# Designing a minibinder against a PIN domain-containing protein

A phenylalanine projecting from a helix is the most distinctive residue of this site, and the binder surrounds it with nonpolar side chains. The target is a PIN domain-containing protein from Gammaproteobacteria (the sequence may be a single domain of it), and the binder is a helical protein of 76 residues. All structures and outcomes described here are computational predictions, and none has been checked by experiment.

Target sequence: MPKNLIVDTNLLLLWIIGSIDNGAHIRSSNRLKKFNYKDFQIVNTIIGTYDTLSITPYIATEISNLIDLNGYVKEQVFVRFQILLKDITAVKVIDTDIRADISGENFLNFGLTDNSLITLINDYFILTDDDKLCFILYSVNFDNVLQYKLVKNLSSNM

Starting binder: MKLDKKNLTDEKVLEEVLAYSDYAINLLEDGASSDEALEILKKIRDEFKKVADKNSIAAMSVEFLQHQIALLKKNR

Structure prediction before any mutation:
């Protein structure tokens, strides 16, 4: 069966920025300063093992607002993101339902984007660096959870 | 790694399982073997198991830790 992956906002932003100039700009982002080029390589490898990469409109919105780079580099990041989203073979955009995504007890604690992921874990593999979110995701569908902190450490033992 | 059984609020249980899990995983970054990290995760899981019938977050913590253990075993 096809394996469909969602990459959460921070790691997807890392993937996009890291693909530019051999990752030279990762360290320029305050948001990404806990990551390095090795983390980009790990995320890129994980994405490559899945049949589809999917994005919610919520994640796309967050990406567009969180690019904290300047000048020409910022332009390159936006152009790369545009190319990615225009290529229907590269990324599938999920048709989310905002009225459904505000329901349930987890909305207060996690907000719209993460609450939508708690629903989507039933149908998608989800790669995230948010351990609090992972705790909930494991309780819903543990088979589809890719906890980055754990997965990255397993790769480093290789 | 000792759970305070007398102060089992949901917030405290969640805080503790995330902290203990983080400790075990960070040992791998510091060069510990996967066997060493597995033993710590199993001990933590067993502590939460003692109170899982009394606290639903503790029961979820057992499942959370068990899945981390299973993933680490597969990739040894």
């Amino acid at each position: 069966m096809p394996k469909n992956l969602i990459v959460d906002t921070n790691l997807l932003l890392l993937w996009i920025i890291g693909s530019i100039d051999n990752g030279a700009h990762i360290r320029s982002s305050n948001r990404l300063k806990k990551f390095n080029y090795k983390d980009f390589q790990i995320v890129n490898t994980i994405i490559g093992t899945y049949d589809t990469l999917s994005i919610t409109p919520y994640i796309a919105t967050e990406i567009s607002n969180l690019i904290d780079l300047n000048g020409y580099v910022k332009e390159q990041v936006f152009v790369r993101f545009q190319i990615l989203l225009k290529d229907i073979t590269a990324v599938k955009v999920i048709d989310t339902d905002i009225r459904a995504d505000i329901s349930g007890e987890n909305f207060l604690n996690f907000g719209l984007t993460d609450n939508s992921l708690i629903t989507l874990i039933n149908d998608y593999f989800i790669l995230t660096d948010d351990d609090k979110l992972c705790f909930i995701l494991y309780s819903v569908n543990f088979d589809n959870v890719l906890q980055y902190k754990l997965v990255k450490n397993l790769s480093s033992n290789m | 790694m000792k759970l305070d059984k007398k102060n089992l609020t949901d917030e405290k249980v969640l805080e503790e399982v995330l902290a203990y899990s983080d400790y075990a995983i960070n040992l791998l970054e510091d060069g510990a073997s996967s066997d060493e990290a597995l033993e710590i995760l199993k001990k933590i899981r067993d502590e939460f198991k003692k109170v899982a019938d009394k606290n639903s977050i503790a029961a979820m913590s057992v499942e959370f830790l068990q899945h981390q253990i299973a993933l680490l075993k597969k990739n040894r």

Target F135 meets L14 and V17 from binder helix 1, and I57, M60 and F64 from helix 3. Further along, helix 1 runs past target D131, K132, K149, L150 and N153, with binder D22 forming a salt bridge to K149 while lying near the like-charged D131. Helix 3 continues over target Y138, F142, Q147, L150 and L154.

Each mutant is made from, and compared with, the working design, meaning the highest-ranked sequence up to that point. Substitutions are carried forward only when the mutant ranks higher.

## Helix 1 and the target's aromatic patch

L18V is predicted to weaken binding. Binder L18, on helix 1, rests against target D131 and K132, whose side chains offer some nonpolar surface despite their charged tips. Valine is shorter and less suited to a helix, so it may fall short of that surface. The mutant cannot be placed reliably on the target, which leaves its own contacts unknown.

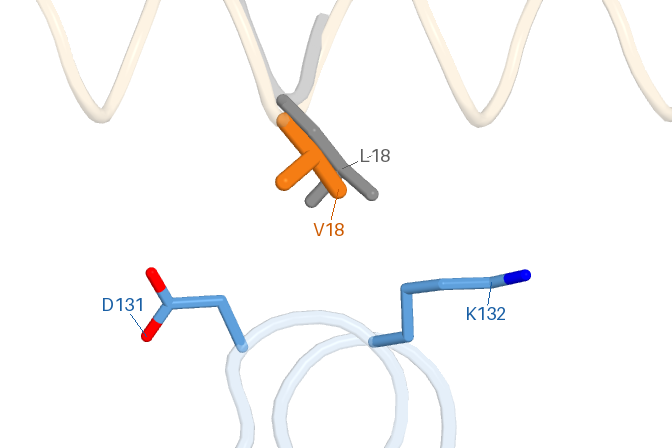
L18V beside target D131 and K132, with the old side chain in gray, the new one in orange and target residues in blue. Each close-up shows one of several predicted models, with close polar atoms joined by dashes; only those that persist from model to model count as bonds in the text.

With I25A, predicted affinity decreases sharply. Binder I25, further along helix 1, lies against target K149 and L150, and the alanine version yields no dependable complex. A methyl group probably cannot cover the leucine and the lysine's hydrocarbon stem as isoleucine does.

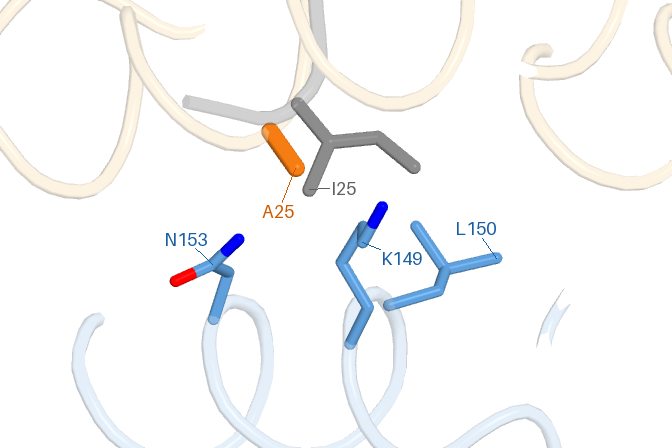
I25A with target K149, L150 and N153.

The combination of I25A, E29D, S61A and F64Y ranks far lower, and its binding geometry is uncertain. In the working design, binder E29 only grazes target K152 and N153, binder S61 grazes F135, and binder F64 sits against F135 and Y138. I25A is damaging enough alone to account for the result, so little can be concluded about the other substitutions.

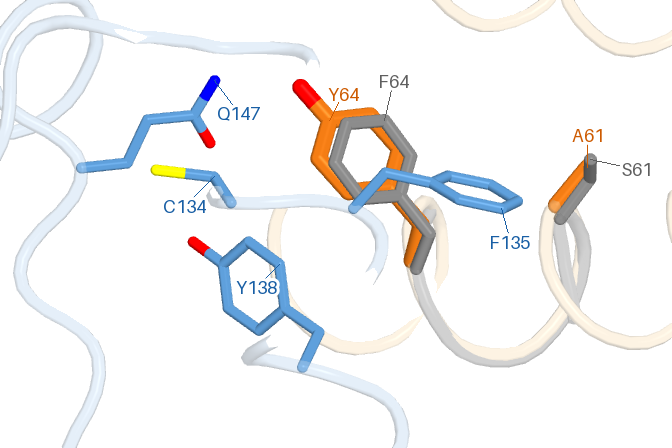
F64Y and S61A, overlaid on the working design's pose, with target C134, F135, Y138 and Q147.

H67T underperforms badly in silico. The ring of binder H67, on helix 3, contacts the aromatic target residues Y138 and F142. Threonine is short and has no flat face to offer them, which may explain why no convincing bound arrangement emerges.

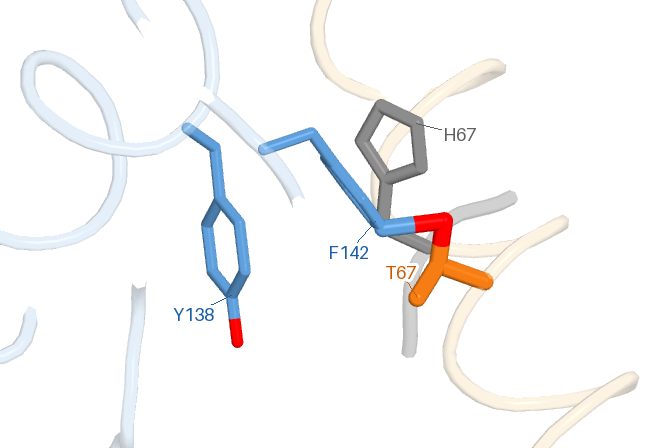
H67T next to target Y138 and F142.

L14V ranks lower than the working design. Binder L14 is part of the nonpolar collar around target F135. The valine mutant's placement is unreliable, but a plausible reading is the same as at position 18: a shorter side chain, branched close to the backbone, loses reach even though it remains hydrophobic.

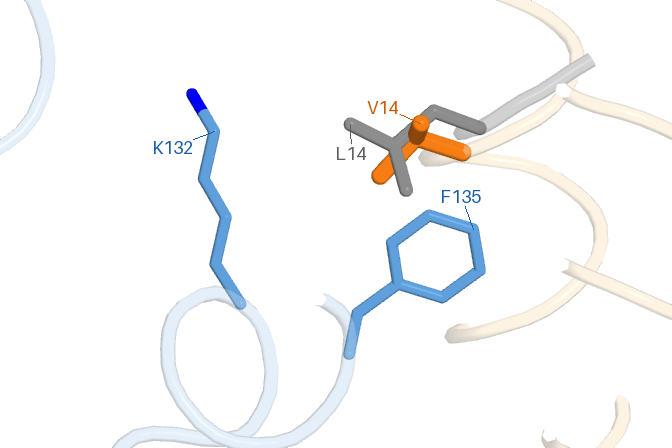
L14V near target K132 and F135.

Together, L14Y, I25E, E29H and H67W are predicted to weaken binding greatly. They alter the binder's contacts with target F135, with K149 and L150, and with Y138 and F142 all at once, and no trustworthy complex results. The larger rings may crowd their partners, and the glutamate puts a charge beside a leucine, but these effects cannot be separated here.

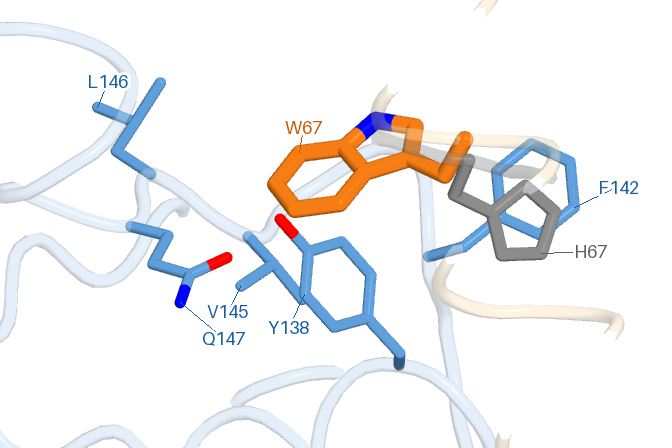
H67W, superimposed on the working design's pose, with target Y138, F142, V145, L146 and Q147.

## Around target F135 and L150

M60R leaves predicted affinity essentially unchanged and is not carried forward. Binder M60, on helix 3, leans on target F135, and arginine does the same. Its long aliphatic stem can probably stand in for methionine while the charged end stays in water.

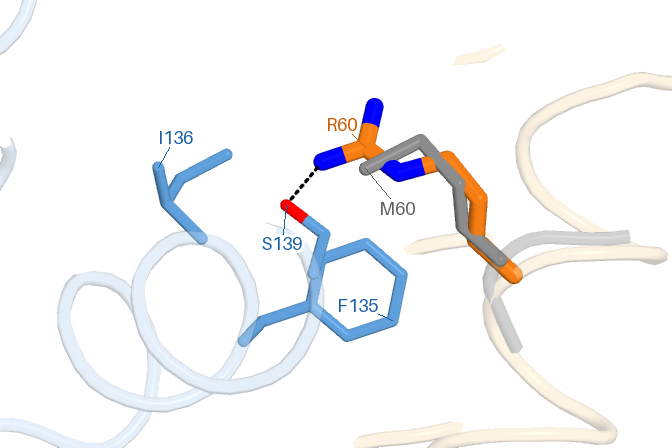
M60R with target F135, I136 and S139.

A mutant carrying L14R, E29I, L71M and L72G ranks far worse. Before the change, binder L14 contacts target F135, binder L71 covers L150 and L154, and binder L72 just brushes L154. The new contacts cannot be assigned. A charge at position 14 could disturb the packing around F135, and glycine could loosen helix 3, though neither is tested alone.

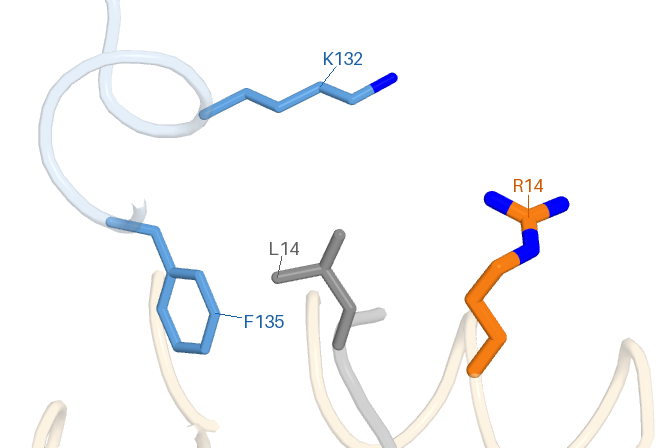
L14R, laid over the working design's pose, beside target K132 and F135.

Predicted affinity decreases steeply with L14M, I25Q, E29A and F64R, and the binder finds no well-defined position. The set removes the binder's aromatic ring from target F135 and Y138 and puts a polar amide where isoleucine meets K149 and L150. Either loss of nonpolar contact could contribute, as could the substitutions at 14 and 29.

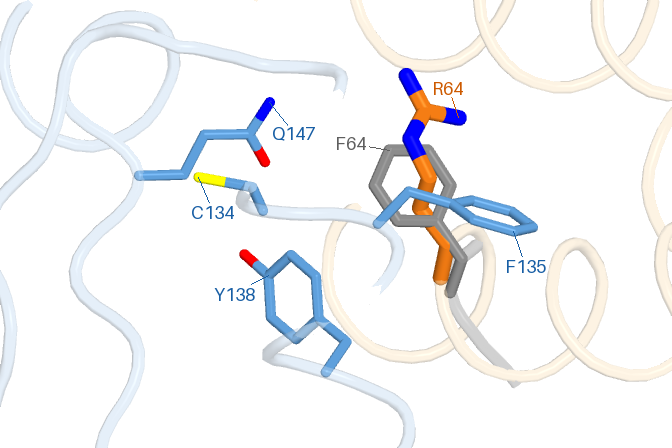
F64R, overlaid on the working design's pose, among target C134, F135, Y138 and Q147.

I25Q, E29Q, S61Y and L71I together underperform by a wide margin in silico. Binder I25 and L71 both touch target L150 in the working design, so this mutant alters that contact from both helices. It also puts a large ring in place of a small serine near target F135. Lost packing and crowding are both possible, and the modelled complex is too uncertain to distinguish them.

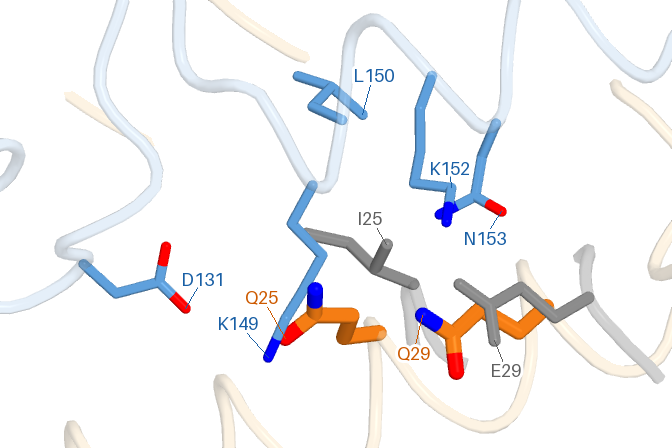
I25Q and E29Q, mapped onto the working design's pose, with target D131, K149, L150, K152 and N153.

I25E on its own ranks far lower. A glutamate near target K149 might look like a ready salt bridge, yet the mutant has no reliable binding mode. Taken with I25A, this suggests that position 25 needs hydrophobic bulk against K149 and L150. A carboxylate is costly to strip of water, and a nearby lysine need not repay that cost.

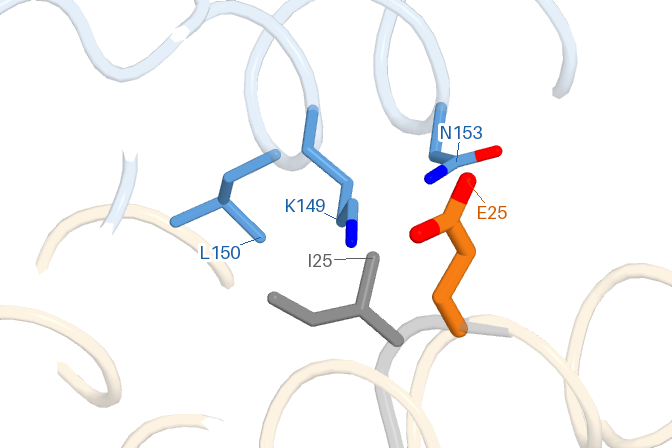
I25E, superimposed on the working design's pose, with target K149, L150 and N153.

F64Y on its own is predicted to strengthen binding, and this mutant becomes the working design. The tyrosine keeps the ring contacts with target F135 and Y138 and adds a hydrogen bond to Q147, on a target strand. The gain probably comes from reaching a polar partner without giving up any packing. The same substitution appeared earlier alongside I25A, which probably masked its benefit.

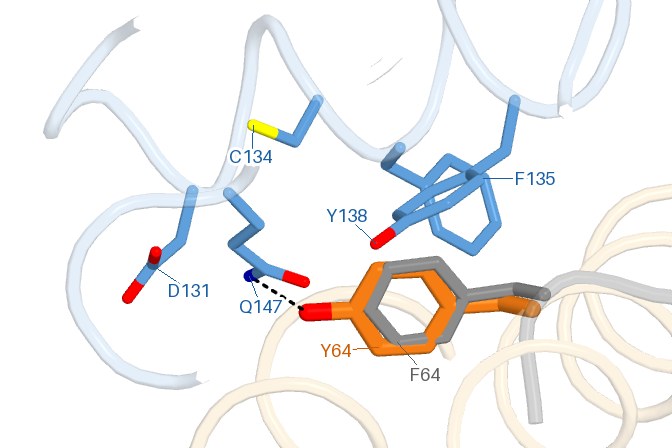
F64Y with target D131, C134, F135, Y138 and Q147.

## The target's C-terminal helix

L28T ranks far worse than the working design, which now carries Y64. Binder L28, near the end of helix 1, lies against target N153, whereas the threonine mutant cannot be positioned with any certainty. Even a polar residue such as asparagine offers a surface for packing, and the shorter threonine may fail to reach it or may destabilize the helix.

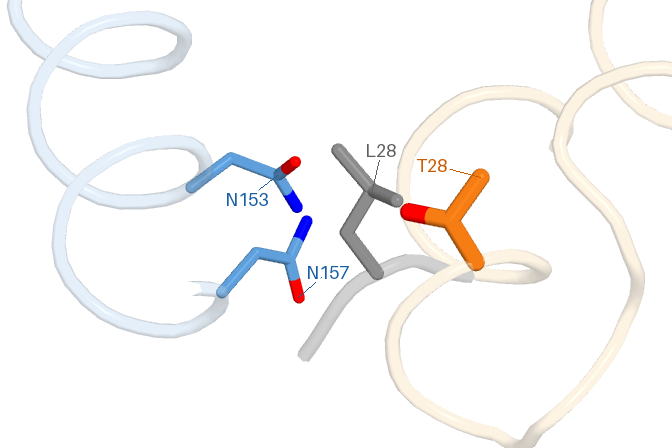
L28T near target N153 and N157.

E29R is predicted to weaken binding substantially. In the current working design, binder E29 forms a salt bridge with target K152. Arginine reverses the charge beside that lysine, so repulsion is a reasonable explanation, although there is no credible model of the mutant complex to show it.

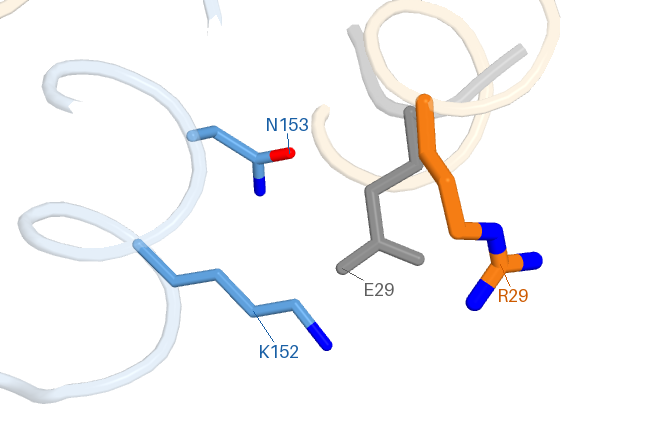
E29R beside target K152 and N153.

L71F strongly outperforms the working design in silico and is carried forward with Y64. On helix 3, binder L71 contacts target L150 and L154. Phenylalanine retains both and also reaches V151, while binder Y64 gains a contact with target C134. The broader ring seems to fill this hydrophobic face of the target helix more completely than leucine can.

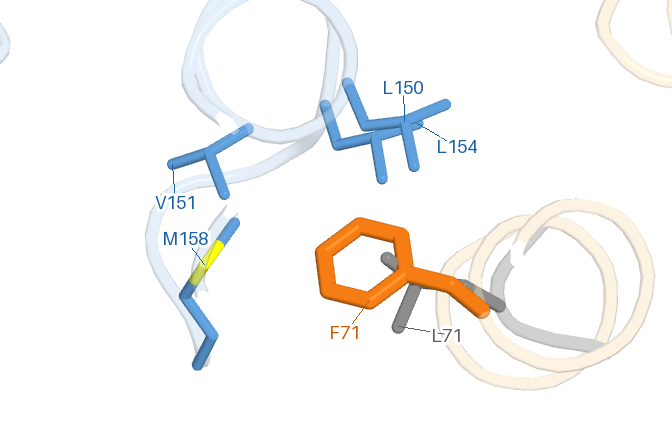
L71F with target L150, V151, L154 and M158.

With S34I, L41T, K42E and L72V, predicted affinity increases, and all four join the working design. On helix 2, binder position 34 goes from having no consistent contact to lightly touching target L154 and N157, while positions 41 and 42 make no lasting contact before or after. On helix 3, binder L72 had been resting against target L150, and valine only skims L150 and L154.

Other contacts shift too. Binder Q68 now lies against target Y138, and binder F71 reaches L146. The salt bridge from binder E29 to target K152 disappears, as do the contacts of binder Y64 with C134 and binder N75 with L154. Helix 3 may be settling a little differently, but the contacts do not single out a responsible substitution. The salt bridge appears dispensable here, which suggests that E29R suffers more from the arginine than from the missing glutamate.

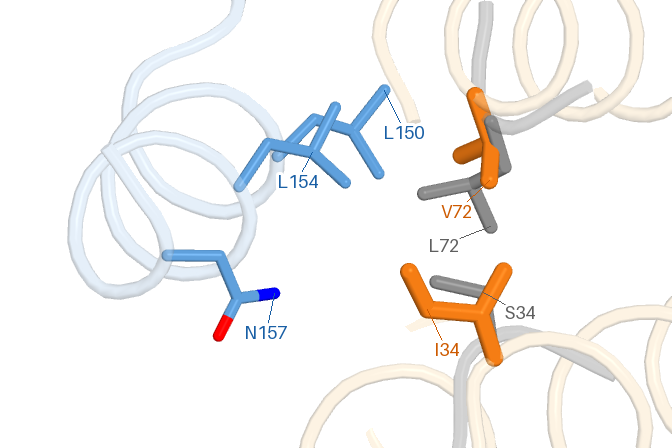
L72V and S34I with target L150, L154 and N157.

V72L, which restores the starting residue, ranks far lower. The valine's light contact with target L150 and L154 is gone, and leucine makes no stable contact in its place. Binder Q68 loses both its packing against target Y138 and its hydrogen bond to Q147, and binder F71 loses L146. A new hydrogen bond from binder S21 to target K149 and the return of binder N75 to L154 evidently do not compensate. Valine therefore matters in this background, probably through how it seats helix 3, since Q68 kept its hydrogen bond alongside L72 in the starting binder.

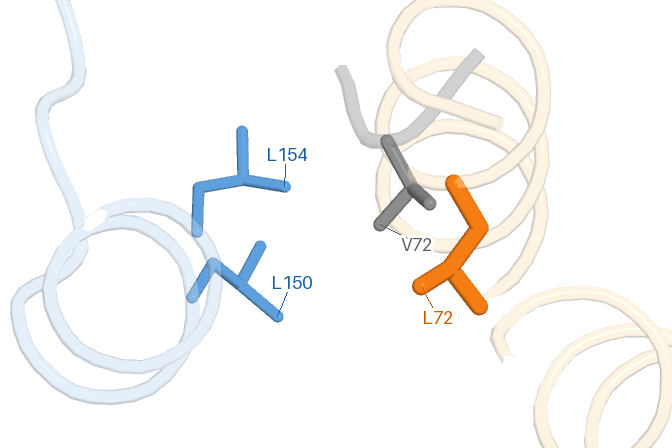
V72L beside target L150 and L154.

## Across helices 1 and 3

L14Y, L28S, E29T and F71Y together are predicted to weaken binding severely. In the working design, binder L14 contacts target K132 and F135, binder L28 meets N153, and binder F71 nestles among L146, L150, V151 and L154. The mutant's arrangement on the target is unresolved. A hydroxyl at 71 may lack a partner in such nonpolar surroundings, and serine at 28 may repeat the problem seen with threonine, but neither effect is isolated.

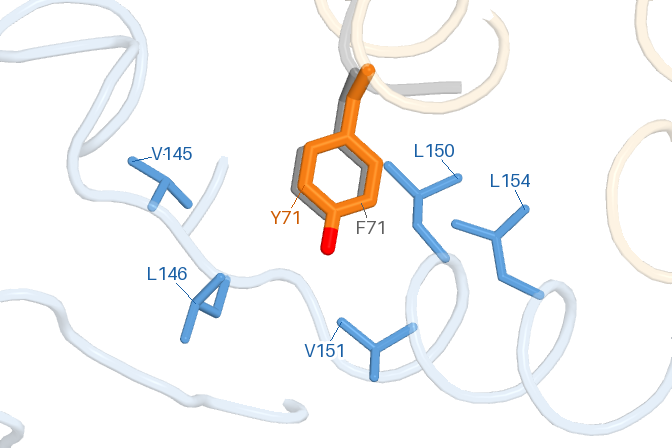
F71Y among target V145, L146, L150, V151 and L154.

The set L14I, M60R, H67M and Q68I ranks far worse and gives no dependable bound structure. Isoleucine cannot make the side-chain hydrogen bond from binder Q68 to target Q147, methionine removes the ring facing target Y138 and F142, and L14I changes the shape presented to K132 and F135. M60R was neutral in the starting binder, so the other substitutions are the likelier causes.

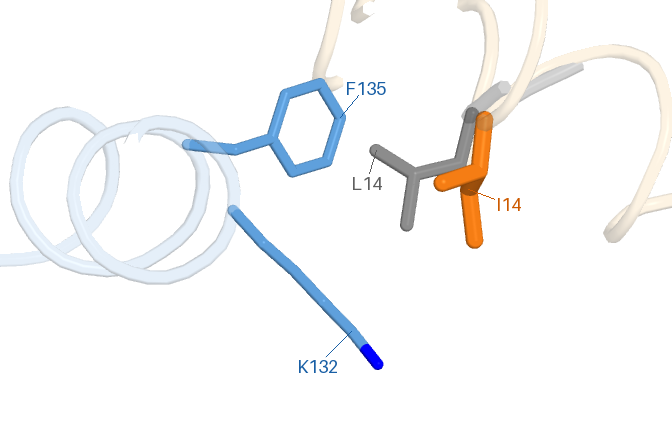
L14I, overlaid on the working design's pose, with target K132 and F135.

## The whole interface

The best design of the series carries S34I, L41T, K42E, F64Y, L71F and L72V. It ranks far higher than the starting binder, and its interface is modelled with confidence.

Final binder: MKLDKKNLTDEKVLEEVLAYSDYAINLLEDGASIDEALEITEKIRDEFKKVADKNSIAAMSVEYLQHQIAFVKKNR

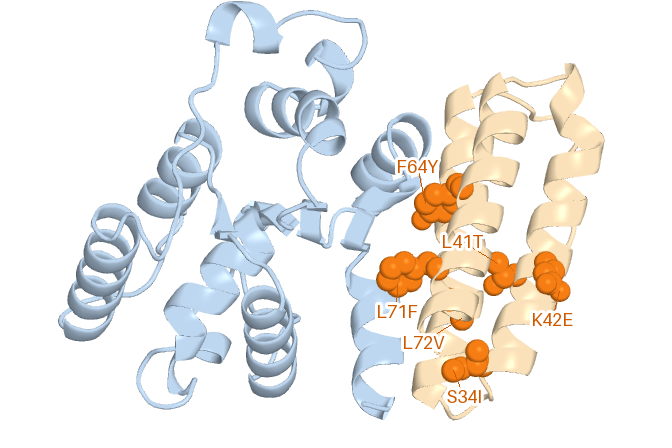
The final complex, with the target in pale blue, the binder in pale orange and side chains that differ from the start as orange spheres.

The predictions favor a row of rings along binder helix 3. Tyrosine at 64 covers target F135 and Y138 while hydrogen bonding to Q147, histidine at 67 faces Y138 and F142, and phenylalanine at 71 fills the patch formed by L146, L150, V151 and L154. Binder Q68 also hydrogen bonds to Q147, though it is never changed alone. In the final background, valine is strongly preferred over leucine at 72, despite making little contact itself.

On helix 1, the predictions favor leucine at 14, 18 and 28 and isoleucine at 25, even where the target residue opposite is charged or polar. Binder V17, I57 and M60 complete the collar around target F135. The first two are untested, and position 60 accepts arginine in the starting binder.

The changes to avoid, according to these models, are shortening the helix 1 leucines, putting a small or acidic residue at 25, placing arginine at 29 beside target K152, and trading the ring at 67 for a short side chain. Added size is favored at 64 and 71, where the new side chain keeps its existing partners and reaches another of matching chemistry.